The target is YmaF from Eubacteriales.

Target sequence: MNPHIHEYKIDSKTSKGHKHKVKGYTDSMLGINSFHIHFFYGVSSYSNHTHYFSGFTGFPIKTANGHVHKIEDILETNNLHEHLLSGYTYEDIAYINRPKLKGAFI

Starting antibody, with heavy and light chains each numbered sequentially: VH: EVQLVESGGGLVQPGGSLRLSCAASGFSFRSYIMSWVRQAPGKGLEWVSLISKFSSVTYYADSVKGRFTISRDNSKNTLYLQMNSLRAEDTAVYYCARERRPPVPNDQEVWGQGTLVTVSS VL: DIQMTQSPSSLSASVGDRVTITCQASQDINNRLNWYQQKPGKAPKLLIYDATSLQTGVPSRFSGSGSGTDFTFTISSLQPEDIATYYCQQYGNIPWTFGQGTKVEIK

This is the structural model for those sequences.
Amino acid sequence: MNPHIHEYKIDSKTSKGHKHKVKGYTDSMLGINSFHIHFFYGVSSYSNHTHYFSGFTGFPIKTANGHVHKIEDILETNNLHEHLLSGYTYEDIAYINRPKLKGAFI
Amino acid sequence: EVQLVESGGGLVQPGGSLRLSCAASGFSFRSYIMSWVRQAPGKGLEWVSLISKFSSVTYYADSVKGRFTISRDNSKNTLYLQMNSLRAEDTAVYYCARERRPPVPNDQEVWGQGTLVTVSS
Amino acid sequence: DIQMTQSPSSLSASVGDRVTITCQASQDINNRLNWYQQKPGKAPKLLIYDATSLQTGVPSRFSGSGSGTDFTFTISSLQPEDIATYYCQQYGNIPWTFGQGTKVEIK
């Protein structure tokens, strides 16, 4: 399996009456084949405050055009609360085609 | 104060089993990826295993794969290592560690004091 | 597995000396490298993460440099309390692996 990354754009679960967008690109794959994962981290979108996040994806889930990974995480406590995160990456992007800026938030 | 305290080490015969525990306090345990690292007497460090926040991913060093099982109970703030089919080369001090979260400023990697496992006839 | 080759295996230096330890990875690990200090009977302590970033509370005489496969750890002015074994550790790919260690002593 060639080195690759994944884009993700996931809305957090609502907490304290609001939610945040979590977006960015994972690091390159860790491990091999069906047992590889990706590290991801960053800062959530702004809603009068932000949350940090970091974690490992789940194992690859095959799709018609490649594979995706599940993201389950907790946005770091800030402003006396936290948000749960549950969603999926987009399909794999070859590492050679990666964007030059890593990690993002809105 | 952030603390990790390992327990369950001791003397065991080859082929035996032990279960290590790592009790966490002073932080949100469920927010951290956790690892076990070992060090044989007078030797260097060897990573043993890691587990993701919700136990969806576990990885093992080849030297322990199939014999050791990492697990966690987030409701009890406890990390475990079940060690089966123990061998003399598993003799080591076993440390639990919480991994750092890169975007969090001032986040620290924290290690326990270690627990000694001796595998000897 | 990514092999980490650390040099030297041991060194002896005087208080105030500049100490340099190198670490070479068998594959490109970008900046995914930690430096640890371990004193006898104690757990390792993280000093440097992401190859160059100083962990909070760690004195500024410690520094790290490098990326890719070649990394350097420096103590700009060795102090008596810096007697320890130092390890590099990569997290560019699973499994995480450590260098064999460098024992630092005072002359």

All structures and binding outcomes here are computed predictions, not measurements.

Problem 1. Heavy F54 lies against target E72, D73 and I74, and heavy P102 against target F39 and Y41. What do heavy F54→R and P102→L do to the starting design?

Solution. The variant is expected to be a weaker binder, so the start remains the running best. Both positions keep their partners, and R54 adds a salt bridge to target E72 and a hydrogen bond to target L85's backbone. Those gains may not repay the loss of two rigid rings.

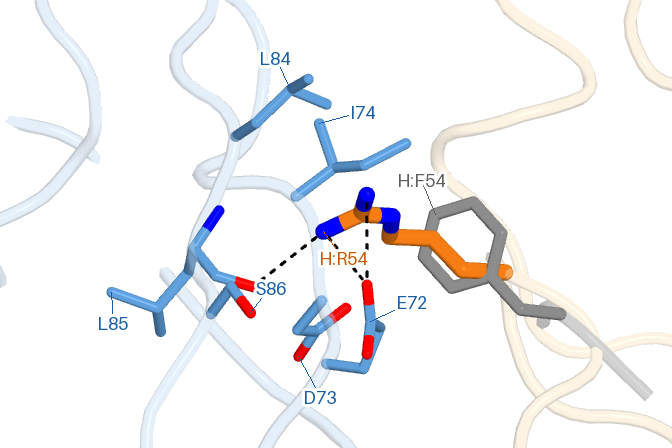
Heavy F54→R near target E72, D73, I74 and L85, with the old side chain gray, the new one orange and the target blue. These views use one predicted model apiece and draw its polar contacts as dashes; some don't hold up in repeat predictions, and the text doesn't count them.

Problem 2. Heavy V57 meets target I37, G58 and F59, while heavy P105 rests on target Y52. How do heavy V57→I and P105→W fare?

Solution. The result is expected to bind about as well, and neither swap is kept. I57 has valine's partners and W105 only grazes target Y52, so the extra bulk seems to find little use.

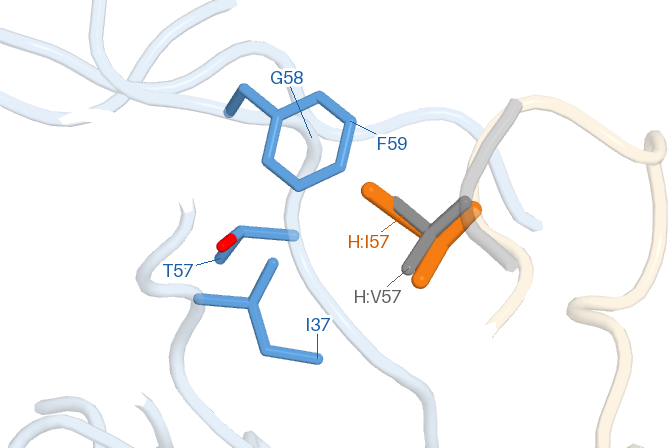
Heavy V57→I beside target I37, G58 and F59.

Problem 3. Heavy V57 again starts against target I37, G58 and F59, and heavy P103 touches target Y41, G42, Y52 and S54. What follows from heavy V57→A and P103→V?

Solution. A much weaker binder is expected, and the pair is dropped. No reliable bound arrangement emerges, so contacts cannot explain it. Alanine may cover too little surface, or branched valine may distort the loop.

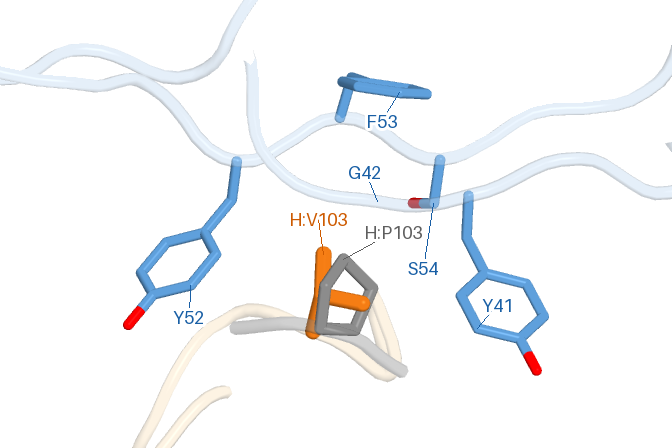
Heavy P103→V with target Y41, G42, Y52 and S54.

Problem 4. Heavy V104 contacts target Y52 and E76, whereas light Y91 has no lasting target contact. What about heavy V104→I with light Y91→F?

Solution. This design is expected to be a stronger binder and becomes the running best. I104 keeps the same partners and F91 still has none, so the contacts offer no clear explanation. Isoleucine may fill the space more snugly, but neither swap is tested alone.

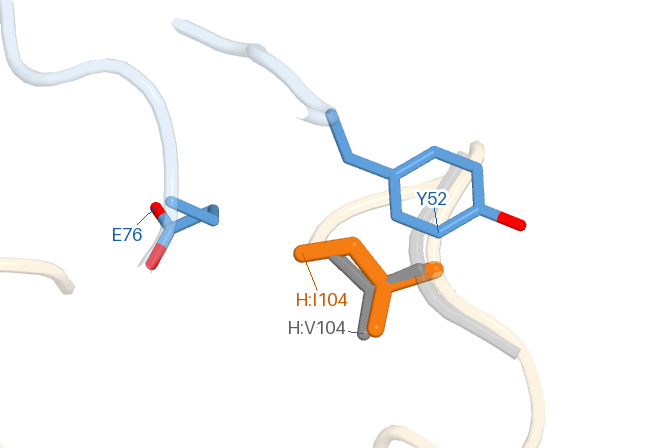
Heavy V104→I next to target Y52 and E76.

Problem 5. Heavy S31 brushes target I74, E76 and E82, heavy R100 has no steady partner, and heavy P103 lies against target Y41, Y52 and S54. What do heavy S31→R, R100→K and P103→G bring?

Solution. Together they are expected to make a stronger binder, and all three carry forward. R31 forms salt bridges with target E76 and E82 and hydrogen bonds with target T77 and the backbone of I74 and L75. A long, positive side chain suits this acidic loop.

K100 still lacks a partner, and G103 makes only faint contact. Glycine may let the loop settle, since heavy P102 gains a backbone hydrogen bond to target S54 and heavy I104 reaches target F53 and S54.

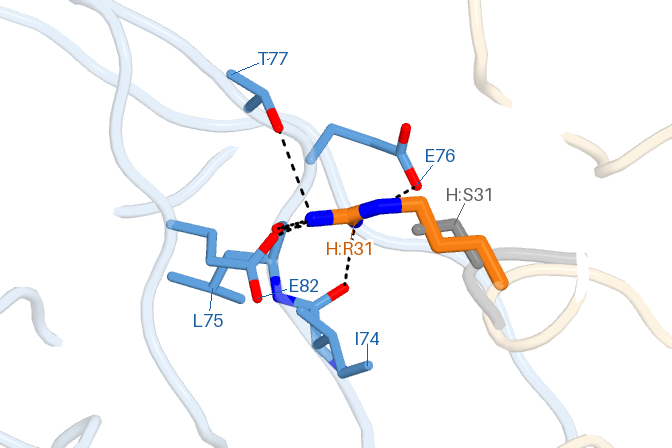
Heavy S31→R among target I74, L75, E76, T77 and E82.

Problem 6. Heavy I33 touches target F56, heavy F54 covers target E72, D73 and I74, and light W96 skims target L30 and F56. Consider heavy I33→W, heavy F54→K and light W96→Y: what happens?

Solution. The combination is expected to be a far weaker binder and is discarded. W33 additionally reaches target I37, but K54 only brushes target E72, and Y96 only target L30. Several neighbors lose contacts too, suggesting that tryptophan crowds the site or lysine leaves a gap.

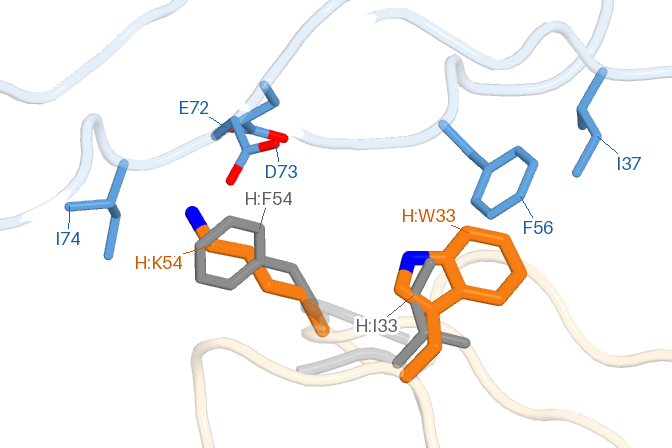
Heavy I33→W and F54→K with target I37, F56, E72, D73 and I74.

Problem 7. Heavy R31 bonds with the target's I74–E82 stretch. Heavy P102 touches target F39 and Y41 and makes a backbone hydrogen bond to target S54. How do heavy R31→K and P102→N compare?

Solution. Predicted binding is about unchanged, and the running best stands. K31 retains both salt bridges and the bond to target T77 but loses the backbone bonds, while N102 loses only target Y41. Charge may be what matters most at heavy 31.

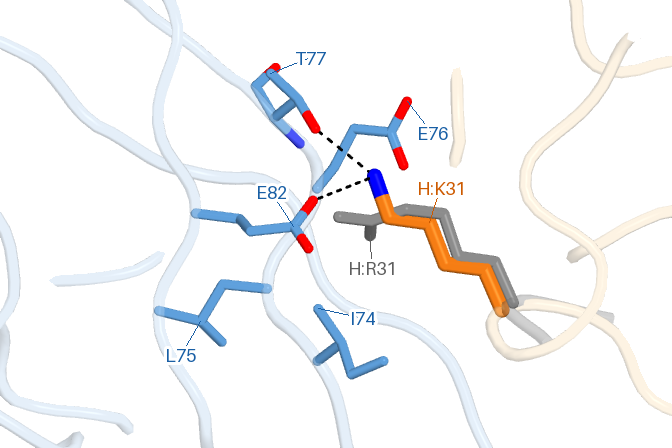
Heavy R31→K near target I74, E76, T77 and E82.

Problem 8. Heavy L50 rests against target F56, and light N93 hydrogen-bonds to target G31's backbone. What is the effect of heavy L50→V and light N93→G?

Solution. Expect a weaker binder, so both are set aside. V50 loses its contact, and G93 merely grazes target L30. Valine is probably too short, and glycine has no side chain to offer a bond.

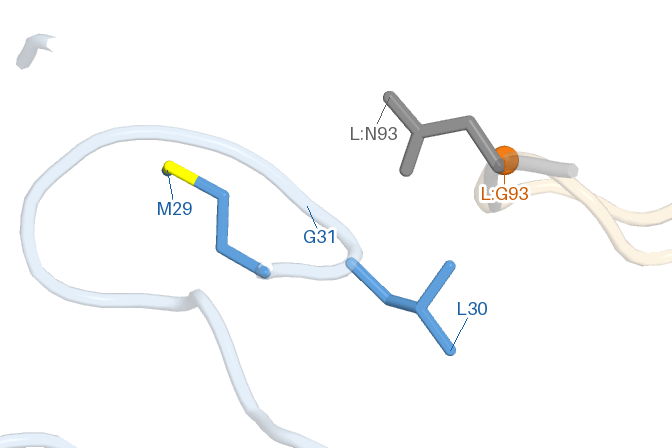
Heavy F54 is not drawn in this view of light N93→G beside target M29, L30 and G31.

Problem 9. Heavy F54 spans target E72, D73 and I74, and light G92 sits at the edge of target L30. Where do heavy F54→I and light G92→R lead?

Solution. They are expected to give a weaker binder and are not kept. I54 holds only target E72, and R92 just skims target S28, M29 and L30. All three replacements for heavy F54 appear in designs predicted to be weaker, hinting that its flat ring suits this strand, though each had companion swaps.

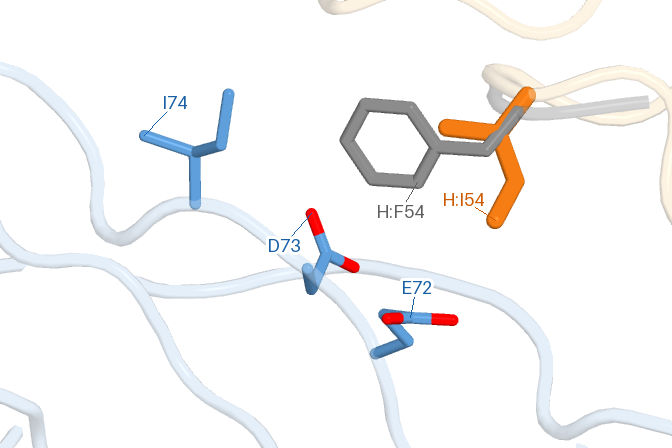
Heavy F54→I against target E72, D73 and I74.

Problem 10. Heavy S56 grazes target F59, light N30 target F105 and I106, and light G92 target L30. What comes of heavy S56→V, light N30→G and light G92→F?

Solution. The design is expected to be a much weaker binder, and the running best stays. V56 and F92 remain marginal, G30 loses touch, and heavy R31, Y59 and I104 each shed a contact. These changes hardly explain so large a drop. Light 92 may need glycine's small size or backbone freedom.

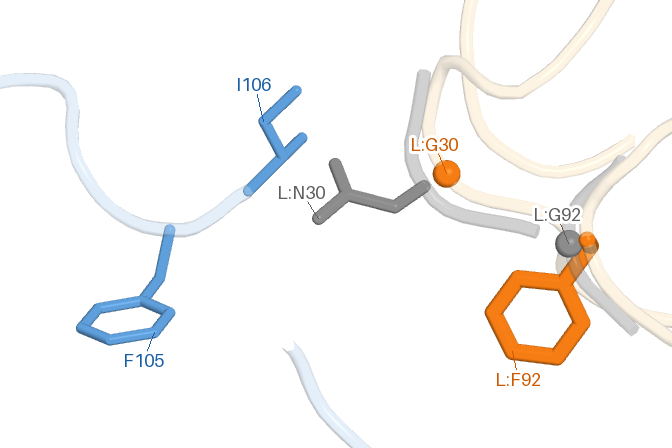
Light G92→F and N30→G with target F105 and I106.

Problem 11. Heavy R31 pairs with target E76 and E82, and heavy I104 lies along target Y52, F53, S54 and E76. What do heavy R31→V and I104→F yield?

Solution. A weaker binder is expected, so neither advances. F104 keeps all its partners, while V31 touches target I74 and E76 without any salt bridge or hydrogen bond. Lost charge is a likely cause, consistent with lysine being tolerated in round 7.

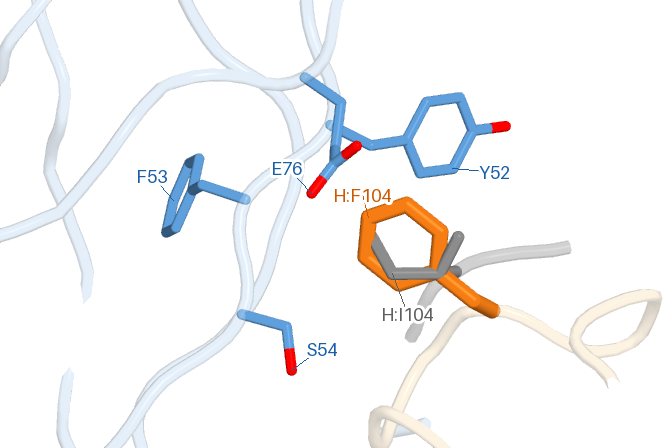
Heavy I104→F beside target Y52, F53, S54 and E76.

Problem 12. Heavy P105 meets target Y52, light R32 forms a salt bridge with target D27, and light F91 brushes target L30 and F39. How do heavy P105→Y, light R32→L and light F91→K perform?

Solution. This variant is expected to be a weaker binder and is left behind. Y105 and L32 have no lasting contacts, and K91 only skims target L30. Since a large ring at heavy 105 was tolerated in round 2, the broken salt bridge or the unpaired lysine seems the likelier cause.

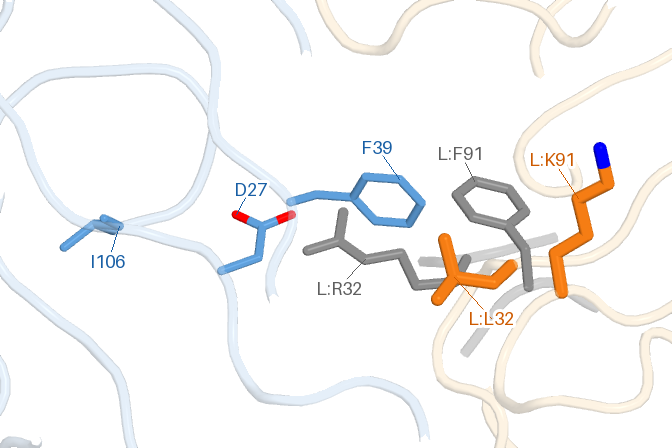
Light R32→L and F91→K with target D27, F39 and I106.

Problem 13. Heavy I33 contacts target F56, and heavy I104 contacts target Y52, F53, S54 and E76. What happens with heavy I33→E and I104→S?

Solution. It is expected to be a comparable binder, and the running best is retained. S104 gives up nearly all contact. However, E33 adds target G55 and a hydrogen bond to target F56's backbone, and heavy R101 gains a salt bridge to target D73. Gains and losses may cancel.

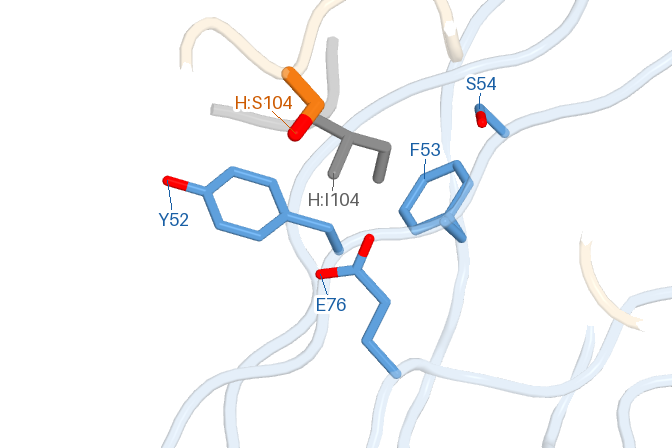
Heavy I104→S near target Y52, F53, S54 and E76.

Problem 14. Heavy K53 makes a salt bridge with target D73 and a hydrogen bond to target S54's backbone. Light N30 grazes target F105 and I106. What do heavy K53→S and light N30→S change?

Solution. The pair is expected to produce a weaker binder and is dropped. Neither serine holds a target contact. Losing the lysine probably costs more, as serine has neither its reach nor its charge.

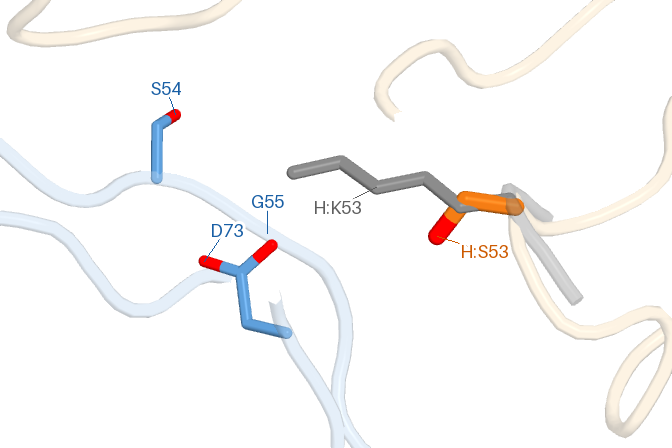
Heavy K53→S with target S54, G55 and D73.

Problem 15. Heavy Y59 covers target F35, I37 and F59 and hydrogen-bonds to target F35's backbone. Heavy P102 touches target F39, Y41 and S54. What results from heavy Y59→I and P102→Y?

Solution. The expectation is a weaker binder, leaving the running best in place. I59 only brushes target I37. Y102 loses target Y41, but so did asparagine in round 7 without evident cost, which points toward the missing ring and hydroxyl at heavy 59.

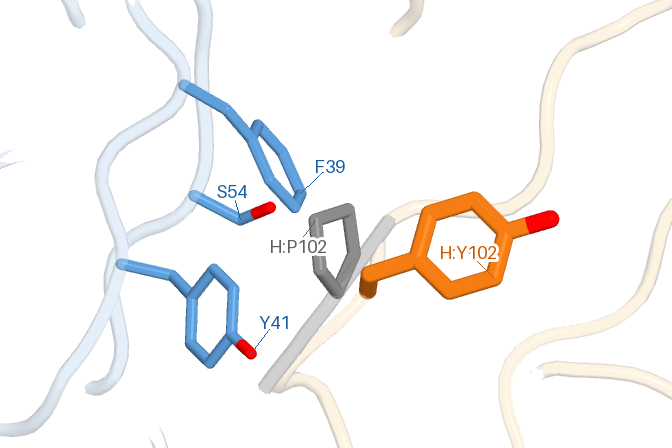
Heavy P102→Y beside target F39, Y41 and S54.

Problem 16. Heavy E99 and E109 have no steady contact with the target. What do heavy E99→M and E109→Q do?

Solution. The new design is expected to be a stronger binder and takes over as the running best. The modelled pose shifts. M99 meets target F56, F105 and I106, while Q109 touches target I106 and hydrogen-bonds to target A104's backbone. Heavy S35, V37 and A97 also engage target I106. Removing two negative charges plausibly lets the target's hydrophobic tail settle between the heavy and light chains.

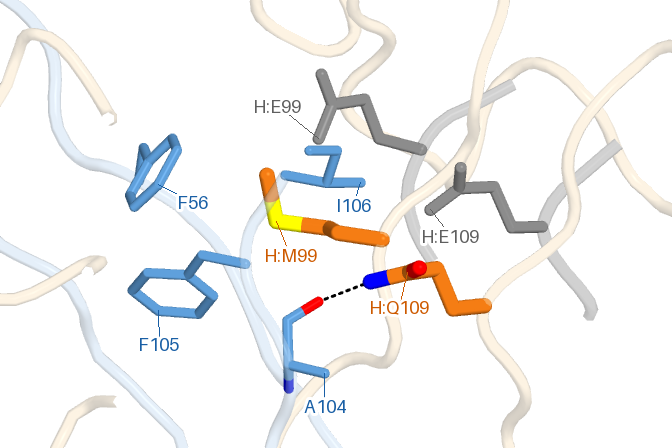
Heavy E99→M and E109→Q with target F56, A104, F105 and I106.

Problem 17. Heavy I104 lies against target Y52, F53, S54 and E76, and light T52 hydrogen-bonds to target K100. How do heavy I104→L and light T52→K turn out?

Solution. Binding is expected to stay about level, and neither is adopted. L104 loses only target F53, and K52 loses the hydrogen bond. Both contacts appear dispensable.

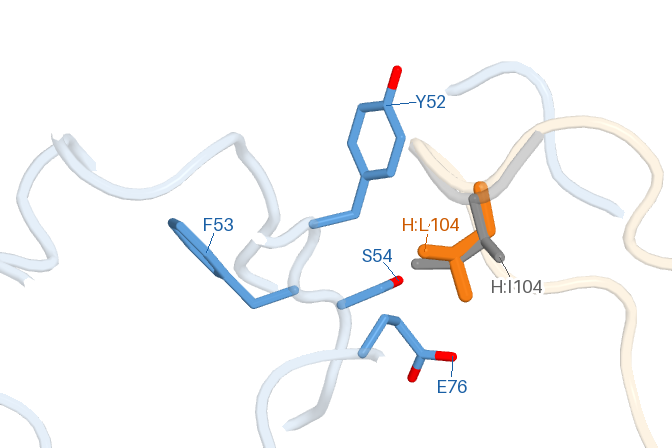
Heavy I104→L along target Y52, F53, S54 and E76.

The best design overall comes from round 16 and is expected to be a far stronger binder than the start. It carries heavy S31→R, E99→M, R100→K, P103→G, V104→I and E109→Q, plus light Y91→F.

Its sequence: VH: EVQLVESGGGLVQPGGSLRLSCAASGFSFRRYIMSWVRQAPGKGLEWVSLISKFSSVTYYADSVKGRFTISRDNSKNTLYLQMNSLRAEDTAVYYCARMKRPGIPNDQQVWGQGTLVTVSS VL: DIQMTQSPSSLSASVGDRVTITCQASQDINNRLNWYQQKPGKAPKLLIYDATSLQTGVPSRFSGSGSGTDFTFTISSLQPEDIATYYCQQFGNIPWTFGQGTKVEIK

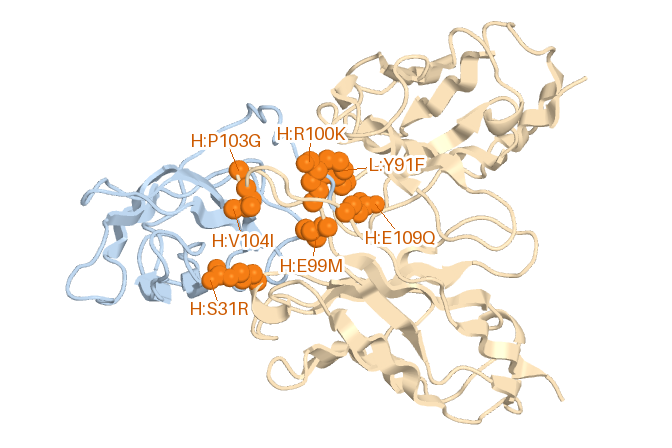
The whole final complex, with the target pale blue, the antibody pale orange and side chains that differ from the start as orange spheres.

Because every round combines swaps, the preferences at single positions are inferences. The predictions favor long, positive side chains facing the target's acids: arginine or lysine at heavy 31 for target E76 and E82, lysine at heavy 53 for target D73, and arginine at light 32 for target D27.

They also favor phenylalanine at heavy 54 over target E72–I74, tyrosine at heavy 59 over target F35, I37 and F59, and medium hydrophobic residues at heavy 50 and 57. Heavy 104 is more forgiving. For target F105 and I106, they favor an uncharged cleft, with methionine at heavy 99 and glutamine at heavy 109.

The swaps to avoid, on these predictions, are those that remove the salt bridges, replace the rings at heavy 54 and 59, or add bulk at heavy 33 or light 92. Glycine at heavy 103 appears preferable to valine.